# Mutating a helical minibinder against an Alistipes head-tail connector protein

A binder to a surface that mixes apolar and charged side chains faces a chemical trade-off: covering the apolar ones releases water, but covering a polar group is costly unless it receives a partner. The target here was such a protein, the head-tail connector of uncultured Alistipes sp. (possibly a single domain of it), and the binder was an 84-residue minibinder. All structures and binding outcomes described here were predicted by computation, and none was measured in an assay.

Target sequence: MMETPTPAFVTLTQLKRQCNVDYDDDDETLLAMGAAAEDTVIRMTNRPVAELVEAGDGRLPASLAQAVLILAGGFYAKREPDATLADVEWLIRPWQAI

Starting design: SIEEEVRKLAEEAWNYMMDLVEKGATEDDLKEVEDFVKDNFSEMQVSVILGFFMALIKLPFTEGQLDDLKEAMGADLLIIKRKE

Co-folded model of the target and the binder:
């Protein structure tokens, strides 16, 4: 089954706002897309999540949260994402380990 | 206060970037944005600002999304300042 059933940092409310959804029928789908986007963005930093949270003062840095929401919105549109990993890479870059 | 100064500078940087974006900015304008902000922000803060600039030129956003992005940039610039 799914390895990441719900996102750890972005919320359903944020996902609904990002995707302009005001009904509950897609809640499970939105959460799954958010979890996938979080996993993708966090892996792109090549850093342990604990280090990211400390850098963000107890939260994921807001730049990374926006990258997650943007990417999740592309997943939800059910087409080739308008937003690709390349489009959000610059938001992630300041928080990457080299 | 330090926080008031960071918020003021962040808003100035945001407005500068948005003016460029509205005039059709591209990746070729990255250096211009960097030069505008580099005297007021640390290297990491500048990197964050340029990250938001790149997102703004690459993707269409609604007014609500732009407000969220502006708030996100300001929040990270403050956090970075507090740790420095």
């Amino acid at each position: 089954m799914m390895e990441t059933p719900t996102p750890a940092f972005v919320t359903l409310t944020q996902l609904k706002r990002q995707c302009n959804v005001d009904y509950d029928d897609d809640d499970e789908t939105l959460l799954a897309m958010g979890a996938a986007a979080e996993d993708t963005v966090i892996r792109m930093t090549n850093r342990p999540v604990a280090e990211l949270v400390e850098a963000g003062d107890g939260r994921l840095p807001a730049s990374l949260a926006q990258a997650v929401l943007i990417l999740a919105g592309g997943f939800y549109a059910k087409r080739e994402p308008d937003a690709t990993l390349a489009d959000v890479e610059w938001l992630i870059r300041p928080w990457q380990a080299i | 206060s330090i926080e008031e100064e960071v918020r003021k500078l962040a808003e100035e940087a945001w407005n500068y970037m948005m003016d460029l974006v509205e005039k059709g900015a591209t990746e070729d304008d990255l250096k211009e944005v960097e030069d505008f902000v580099k005297d007021n922000f640390s290297e990491m803060q500048v990197s964050v600002i340029l990250g938001f600039f790149m997102a703004l030129i690459k993707l269409p956003f609604t007014e609500g999304q732009l407000d969220d992005l502006k708030e996100a940039m300001g929040a990270d610039l403050l956090i970075i300042k507090r740790k420095e």

A script chose the mutations, all of them in the binder, and each mutant was built from and compared with the running best. The starting design could not be placed reliably on the target, so its residues had no assignable partners.

## 1. F52M + M54L

Both mutations exchanged one hydrophobic side chain for another in helix 3. Computed binding went down. The mutant's position on the target was also uncertain, leaving no contacts to explain the decline.

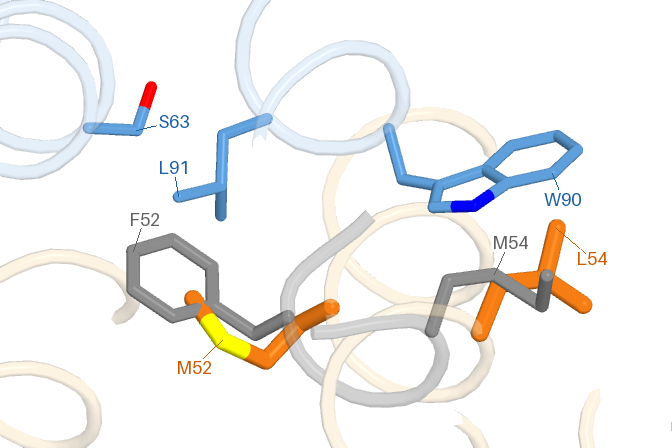
F52M and M54L with target S63, W90 and L91, with old side chains in gray, new ones in orange and target residues in blue. Here and below, any dashes link polar atoms that lie close in one sampled model; only those that persist from model to model count as bonds in the text.

## 2. A55P + A75E

An alanine in helix 3 became proline, and one in helix 4 became glutamate. The pair was predicted to be deleterious. No dependable binding mode emerged, and the two effects could not be separated.

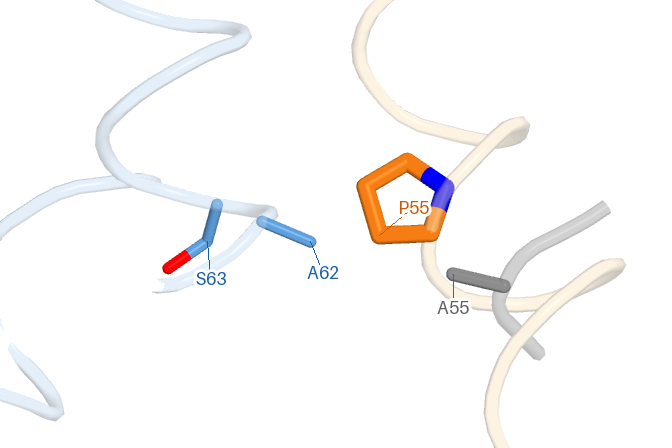
A55P with target A62 and S63, the old binder overlaid on the new pose.

## 3. K58Y + L59M

Tyrosine replaced a lysine in helix 3, and methionine replaced the adjoining loop leucine. This mutant probably came out behind in the prediction. Its placement remained unresolved, as did the cause.

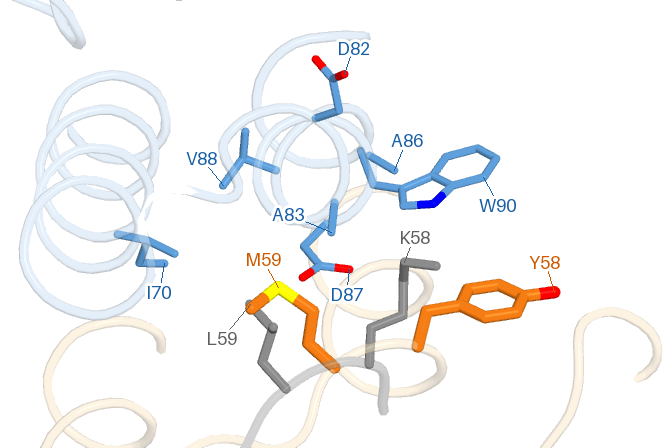
K58Y and L59M with target I70, D87 and W90 among the residues drawn.

## 4. D68Y + R82I + K83I

Three charged residues in helix 4 gave way to an aromatic ring and two branched aliphatic side chains. Predicted affinity decreased. The added hydrophobic surface did not produce a well-defined complex.

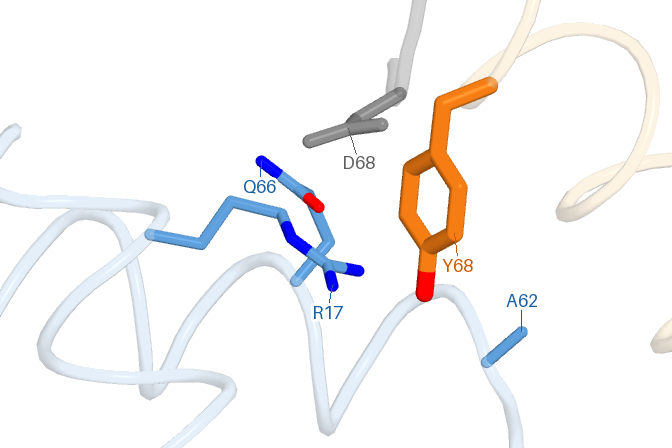
D68Y with target R17, A62 and Q66.

## 5. L50K + D76F + K83N

Helix 3 traded a leucine for lysine, while helix 4 exchanged two charges for phenylalanine and asparagine. Computed binding fell. With neither design securely docked, the loss could not be traced to a contact.

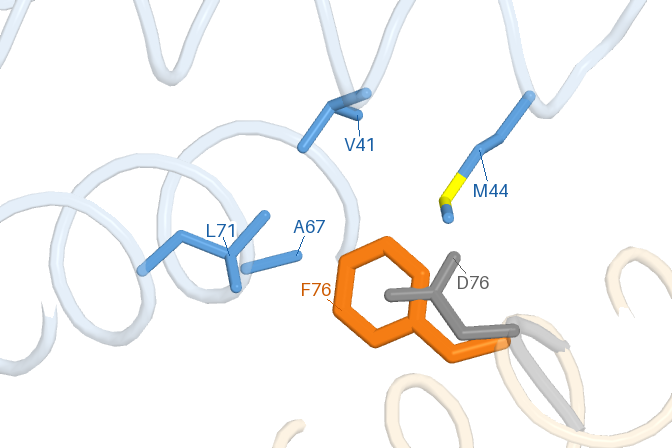
D76F with target V41, M44, A67 and L71, the old binder overlaid on the new pose.

## 6. L30I + M44Y + D68N

These mutations rebranched a leucine in helix 2, made a methionine in helix 3 aromatic and neutralized an aspartate in helix 4. Together they were predicted to be about neutral, and the starting design was retained.

The mutant nevertheless had a readable interface. Y44 lay against target P94 and W95 and hydrogen-bonded to the P94 backbone. N68 grazed target Q66, and I30 had no consistent partner. Why these contacts brought no advantage was unclear.

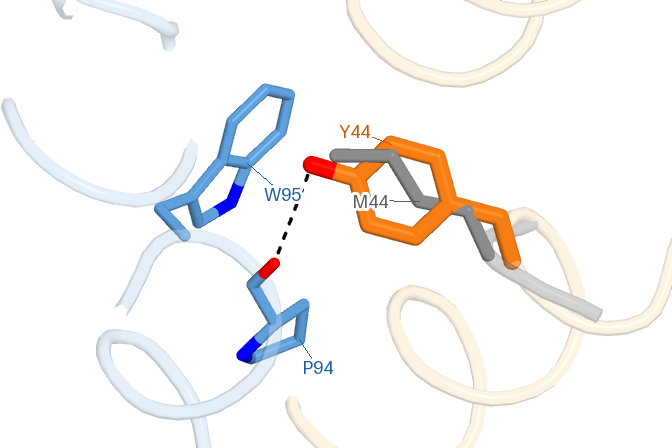
M44Y with target P94 and W95.

## 7. G51P + M54F + D68E

Helix 3 received a proline and a phenylalanine, and an acidic side chain in helix 4 was lengthened. The mutant came out behind in the prediction and lacked a trustworthy pose. Proline may have strained the middle of the helix, although its effect was not isolated.

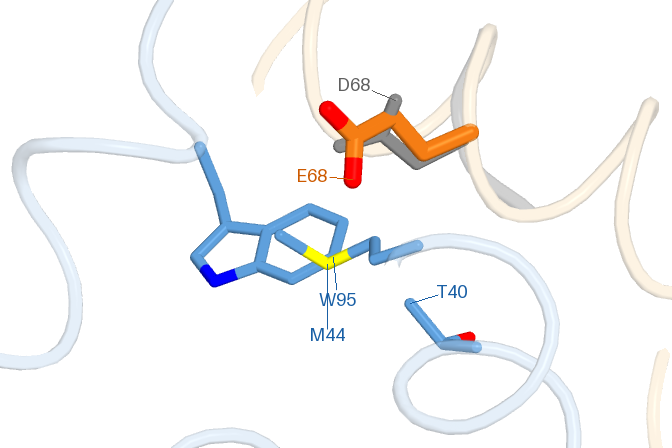
D68E with target T40, M44 and W95, the old binder overlaid on the new pose.

## 8. M54W + I79Y

Large aromatic rings replaced a methionine in helix 3 and an isoleucine in helix 4. The result was a decrease in predicted affinity. The complex stayed too poorly defined to show whether bulk was responsible.

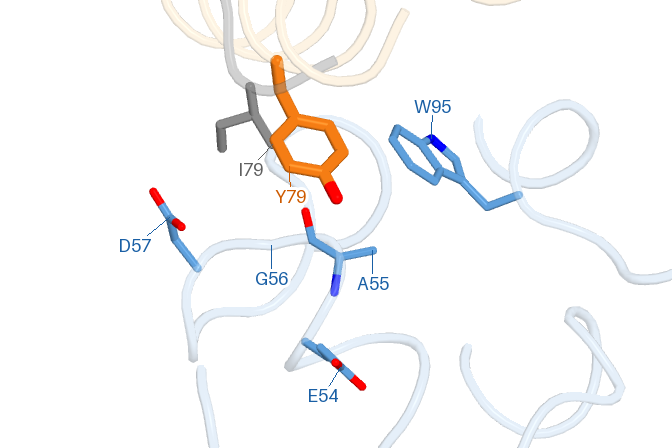
I79Y with target E54, A55, G56, D57 and W95.

## 9. A55G + L59R + D76P

Glycine entered helix 3, arginine the following loop and proline helix 4. The combination was predicted to be deleterious. No interface could be assigned, though weakened helices were a possible cause, since glycine and proline both have low helical propensity.

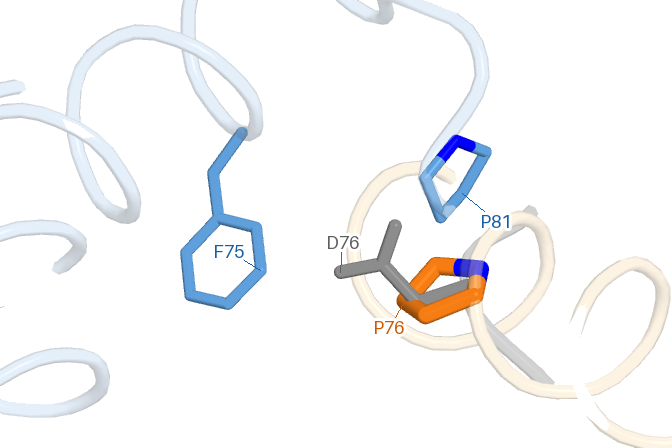
D76P with target F75 and P81, the old binder overlaid on the new pose.

## 10. V48D + I79S

Branched hydrophobic residues in helices 3 and 4 became aspartate and serine. Computed binding went down, again without a settled pose. The loss of apolar surface may have contributed.

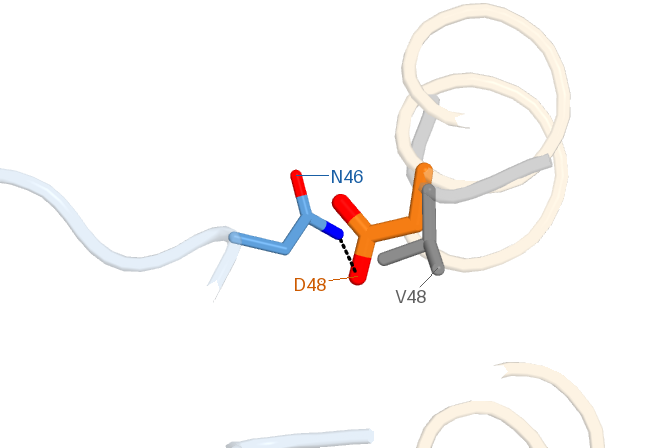
V48D with target N46, the old binder overlaid on the new pose.

## 11. V48I + G74Y + A75E

The valine in helix 3 gained a methylene group, and neighboring small residues in helix 4 became tyrosine and glutamate. Predicted affinity increased, and all three mutations were carried into a new running best.

The binder now had a defined position. I48 rested on target P94 and W95, E75 met target A62, and Y74 made no steady contact. Isoleucine plausibly suited the apolar proline and indole rings, consistent with the decline seen when aspartate occupied this position. A75E had also appeared in the unfavorable mutant 2, and no single mutation could be credited.

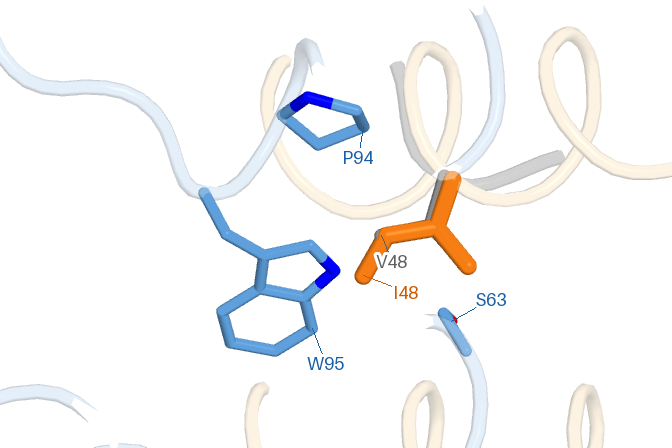
V48I with target S63, P94 and W95.

## 12. K58R + A72D + E75Y

In the running best, K58 in helix 3 lay against target D87. In helix 4, A72 touched target A62 and Q66, and E75 also touched A62. Replacing all three was predicted to be deleterious, and the defined pose was lost. An aspartate at 72 may have fitted poorly where a methyl group had sat against the target helix, but either accompanying mutation could have contributed.

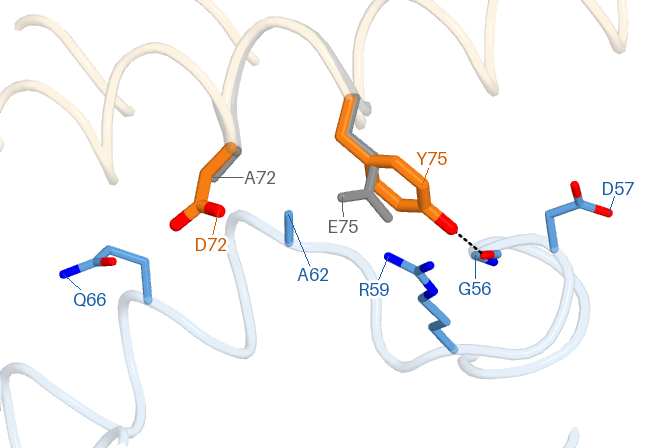
A72D and E75Y with target G56, D57, R59, A62 and Q66.

## 13. A55P + K58N

Both positions lay in helix 3, where A55 contacted target L91 and K58 contacted target D87. Computed binding went up sharply, and this mutant became the running best.

P55 kept the contact with L91, whereas N58 only brushed D87. Elsewhere, binder K83 gained a salt bridge to target D57, while binder I79 lost contact with D57 and binder L59 with target A83. These distant changes suggested a small shift of the binder that gave the target's carboxylate a charged partner. Because A55P had also been part of mutant 2, any benefit of proline apparently depended on the surrounding sequence.

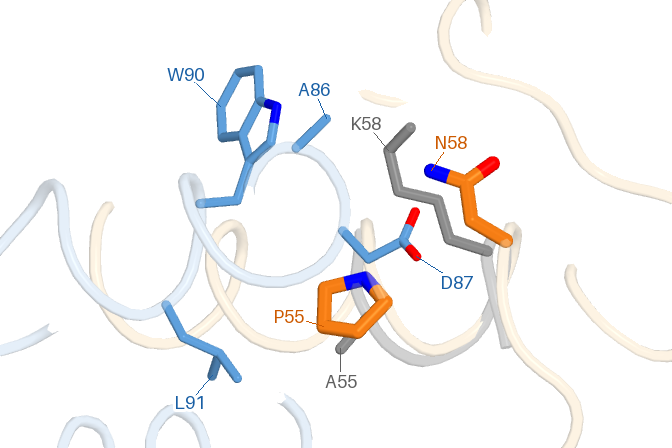
A55P and K58N with target A86, D87, W90 and L91.

## 14. F61D + L69M + D76S

The loop residue F61 covered target I70, and L69 in helix 4 leaned on target Q66. D76, also in helix 4, sat against target P61, A62 and W95, hydrogen-bonding to the backbone of A62 and S63 and to the S63 side chain. The mutant came out far behind in the prediction.

It could no longer be placed reliably. Serine probably could not reproduce the carboxylate's hydrogen bonds, and aspartate at 61 would have been a poor partner for an isoleucine.

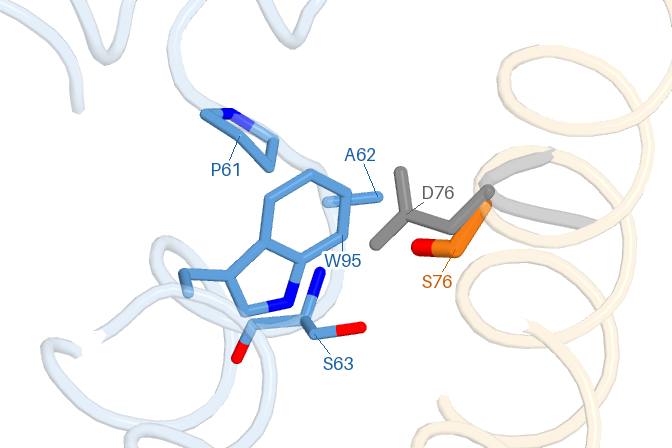
D76S with target P61, A62, S63 and W95, the mutant overlaid on the earlier pose.

## 15. F52V + D68W

F52 in helix 3 spanned target S63 and L91, and D68 in helix 4 formed a salt bridge with target R17. Predicted affinity decreased steeply.

V52 scarcely reached L91 and lost S63. W68 spread across target Q14, R17 and L69, without the salt bridge. Shrinking the phenylalanine probably left a gap for which the new tryptophan contacts could not compensate, although the mutations were not tested apart.

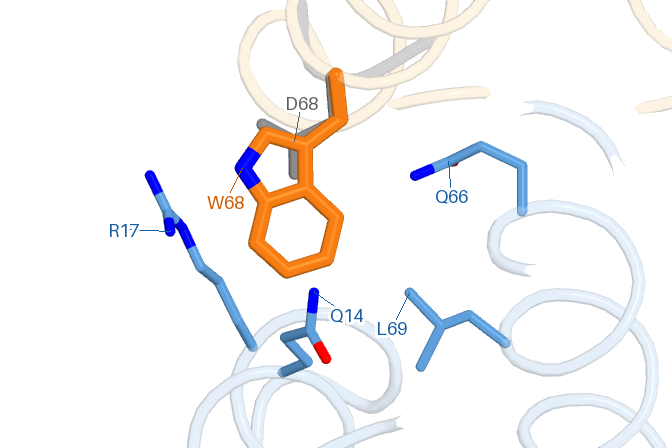
D68W with target Q14, R17, Q66 and L69.

## 16. E27K + L59I + D68N

E27 in helix 2 grazed target W90, the loop residue L59 rested on target D87, and D68 was paired with target R17. The set was predicted to be beneficial and was carried forward as the running best.

K27 remained marginal to W90, I59 lightly touched target I70, R79 and D87, and N68 just reached target Q66. These faint contacts did not explain the gain. The R17 salt bridge was evidently dispensable in this setting, which pointed toward F52V or the bulk of W68 as the problem in mutant 15.

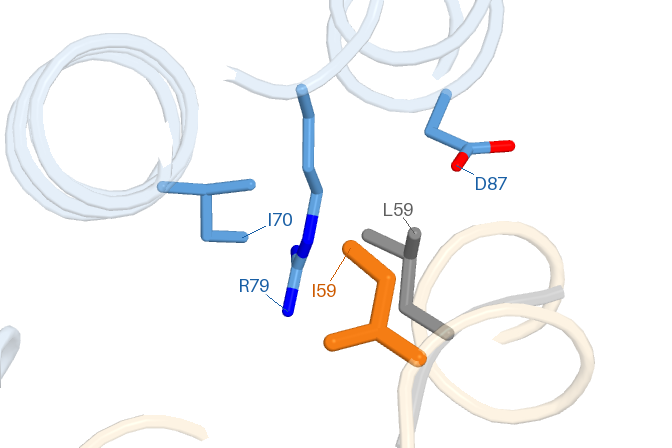
L59I with target I70, R79 and D87.

## 17. S47L + F52Y

In helix 3, S47 abutted target P94, and F52 lay against target S63 and L91. Computed binding dropped by a large margin.

L47 still touched P94. Y52 kept both partners and added a hydrogen bond to the S63 backbone, but binder D76 lost its contact with target P61. The extra hydroxyl or the larger leucine may have pushed the binder out of its close fit, at a cost the new hydrogen bond did not repay.

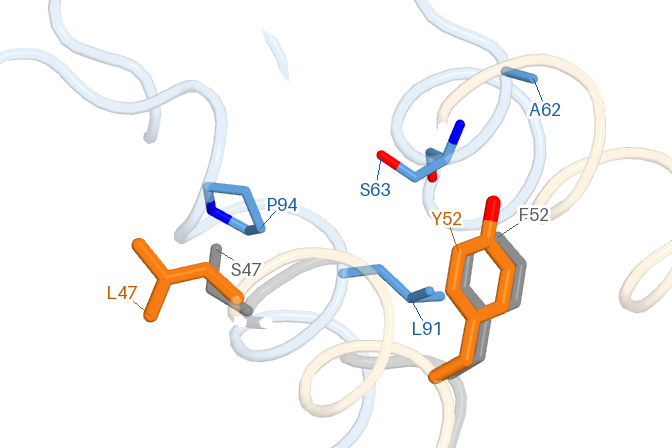
S47L and F52Y with target A62, S63, L91 and P94.

## 18. L30M + F52G + D76N

L30 in helix 2 contacted target W90, F52 covered target S63 and L91, and D76 held its hydrogen bonds to target A62 and S63. This combination was predicted to be strongly deleterious, and the binding mode became uncertain.

Glycine removed the aromatic side chain entirely. Asparagine preserved the size of aspartate but exchanged an acceptor oxygen for a donor and removed the charge, which probably suited the target backbone less well.

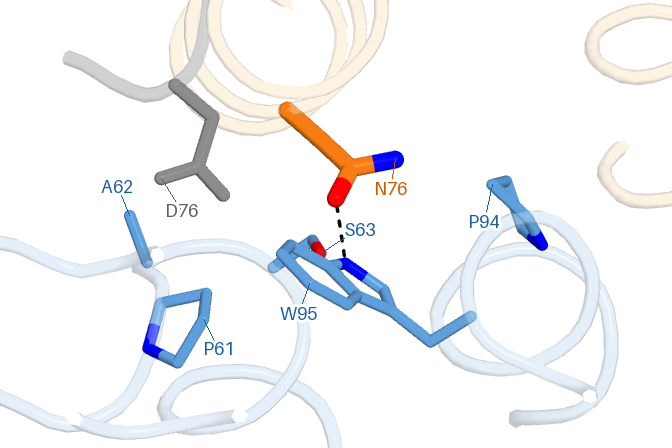
D76N with target P61, A62, S63, P94 and W95.

## 19. G51Y + A72L + D76A

G51 in helix 3 lay at the edge of contact with target W90 and L91, A72 fitted against target A62 and Q66, and D76 was hydrogen-bonded to target A62 and S63. The mutant finished far behind in the prediction, with no credible placement.

Alanine could not supply those side-chain hydrogen bonds, and enlarging two small interface residues may also have kept the helices from approaching the target.

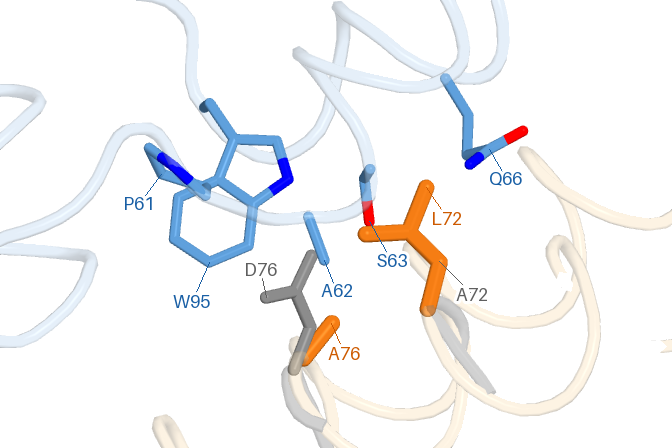
A72L and D76A with target P61, A62, S63, Q66 and W95, the mutant overlaid on the earlier pose.

## The final design and the preferences of the target

Mutant 16 was the best overall, with a confidently modelled interface and predicted binding far above that of the start. It carried E27K + V48I + A55P + K58N + L59I + D68N + G74Y + A75E.

Final design: SIEEEVRKLAEEAWNYMMDLVEKGATKDDLKEVEDFVKDNFSEMQVSIILGFFMPLINIPFTEGQLDNLKEAMYEDLLIIKRKE

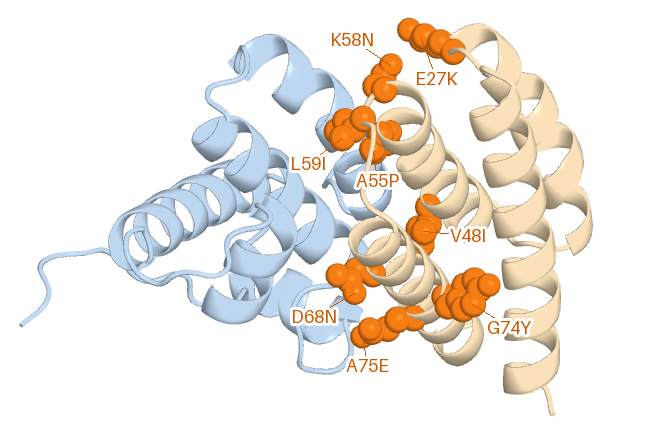
The final complex, with the target in pale blue, the binder in pale orange and side chains that differ from the start as orange spheres.

The predictions favored apolar coverage of the target helix bearing W90, L91, P94 and W95, mostly by binder helix 3. L30 and M54 lay on target W90, F52 and P55 on L91, and M44 and I48 on P94 and W95, with I80 also on W95. Binder F61 extended this coverage to target I70, and L69 rested on target Q66.

They also favored well-placed polar partners, most clearly aspartate at binder position 76, hydrogen-bonded to target A62 and S63. Target P61 to S63 lay at the start of a helix, where exposed backbone amides typically suit a carboxylate. Binder E75 and K83 formed salt bridges with target R59 and D57, respectively. Hydrogen bonds joined binder N58 to target D87, and binder Q65 and K83 to the backbone of target Q18 and E54, respectively.

Although mutations were always tested in combination, the predictions consistently disfavored replacing D76 or F52, even with asparagine or tyrosine. They also argued against enlarging the small binder residues at 47, 51 and 72, and against placing a charge at the apolar positions 48 and 61.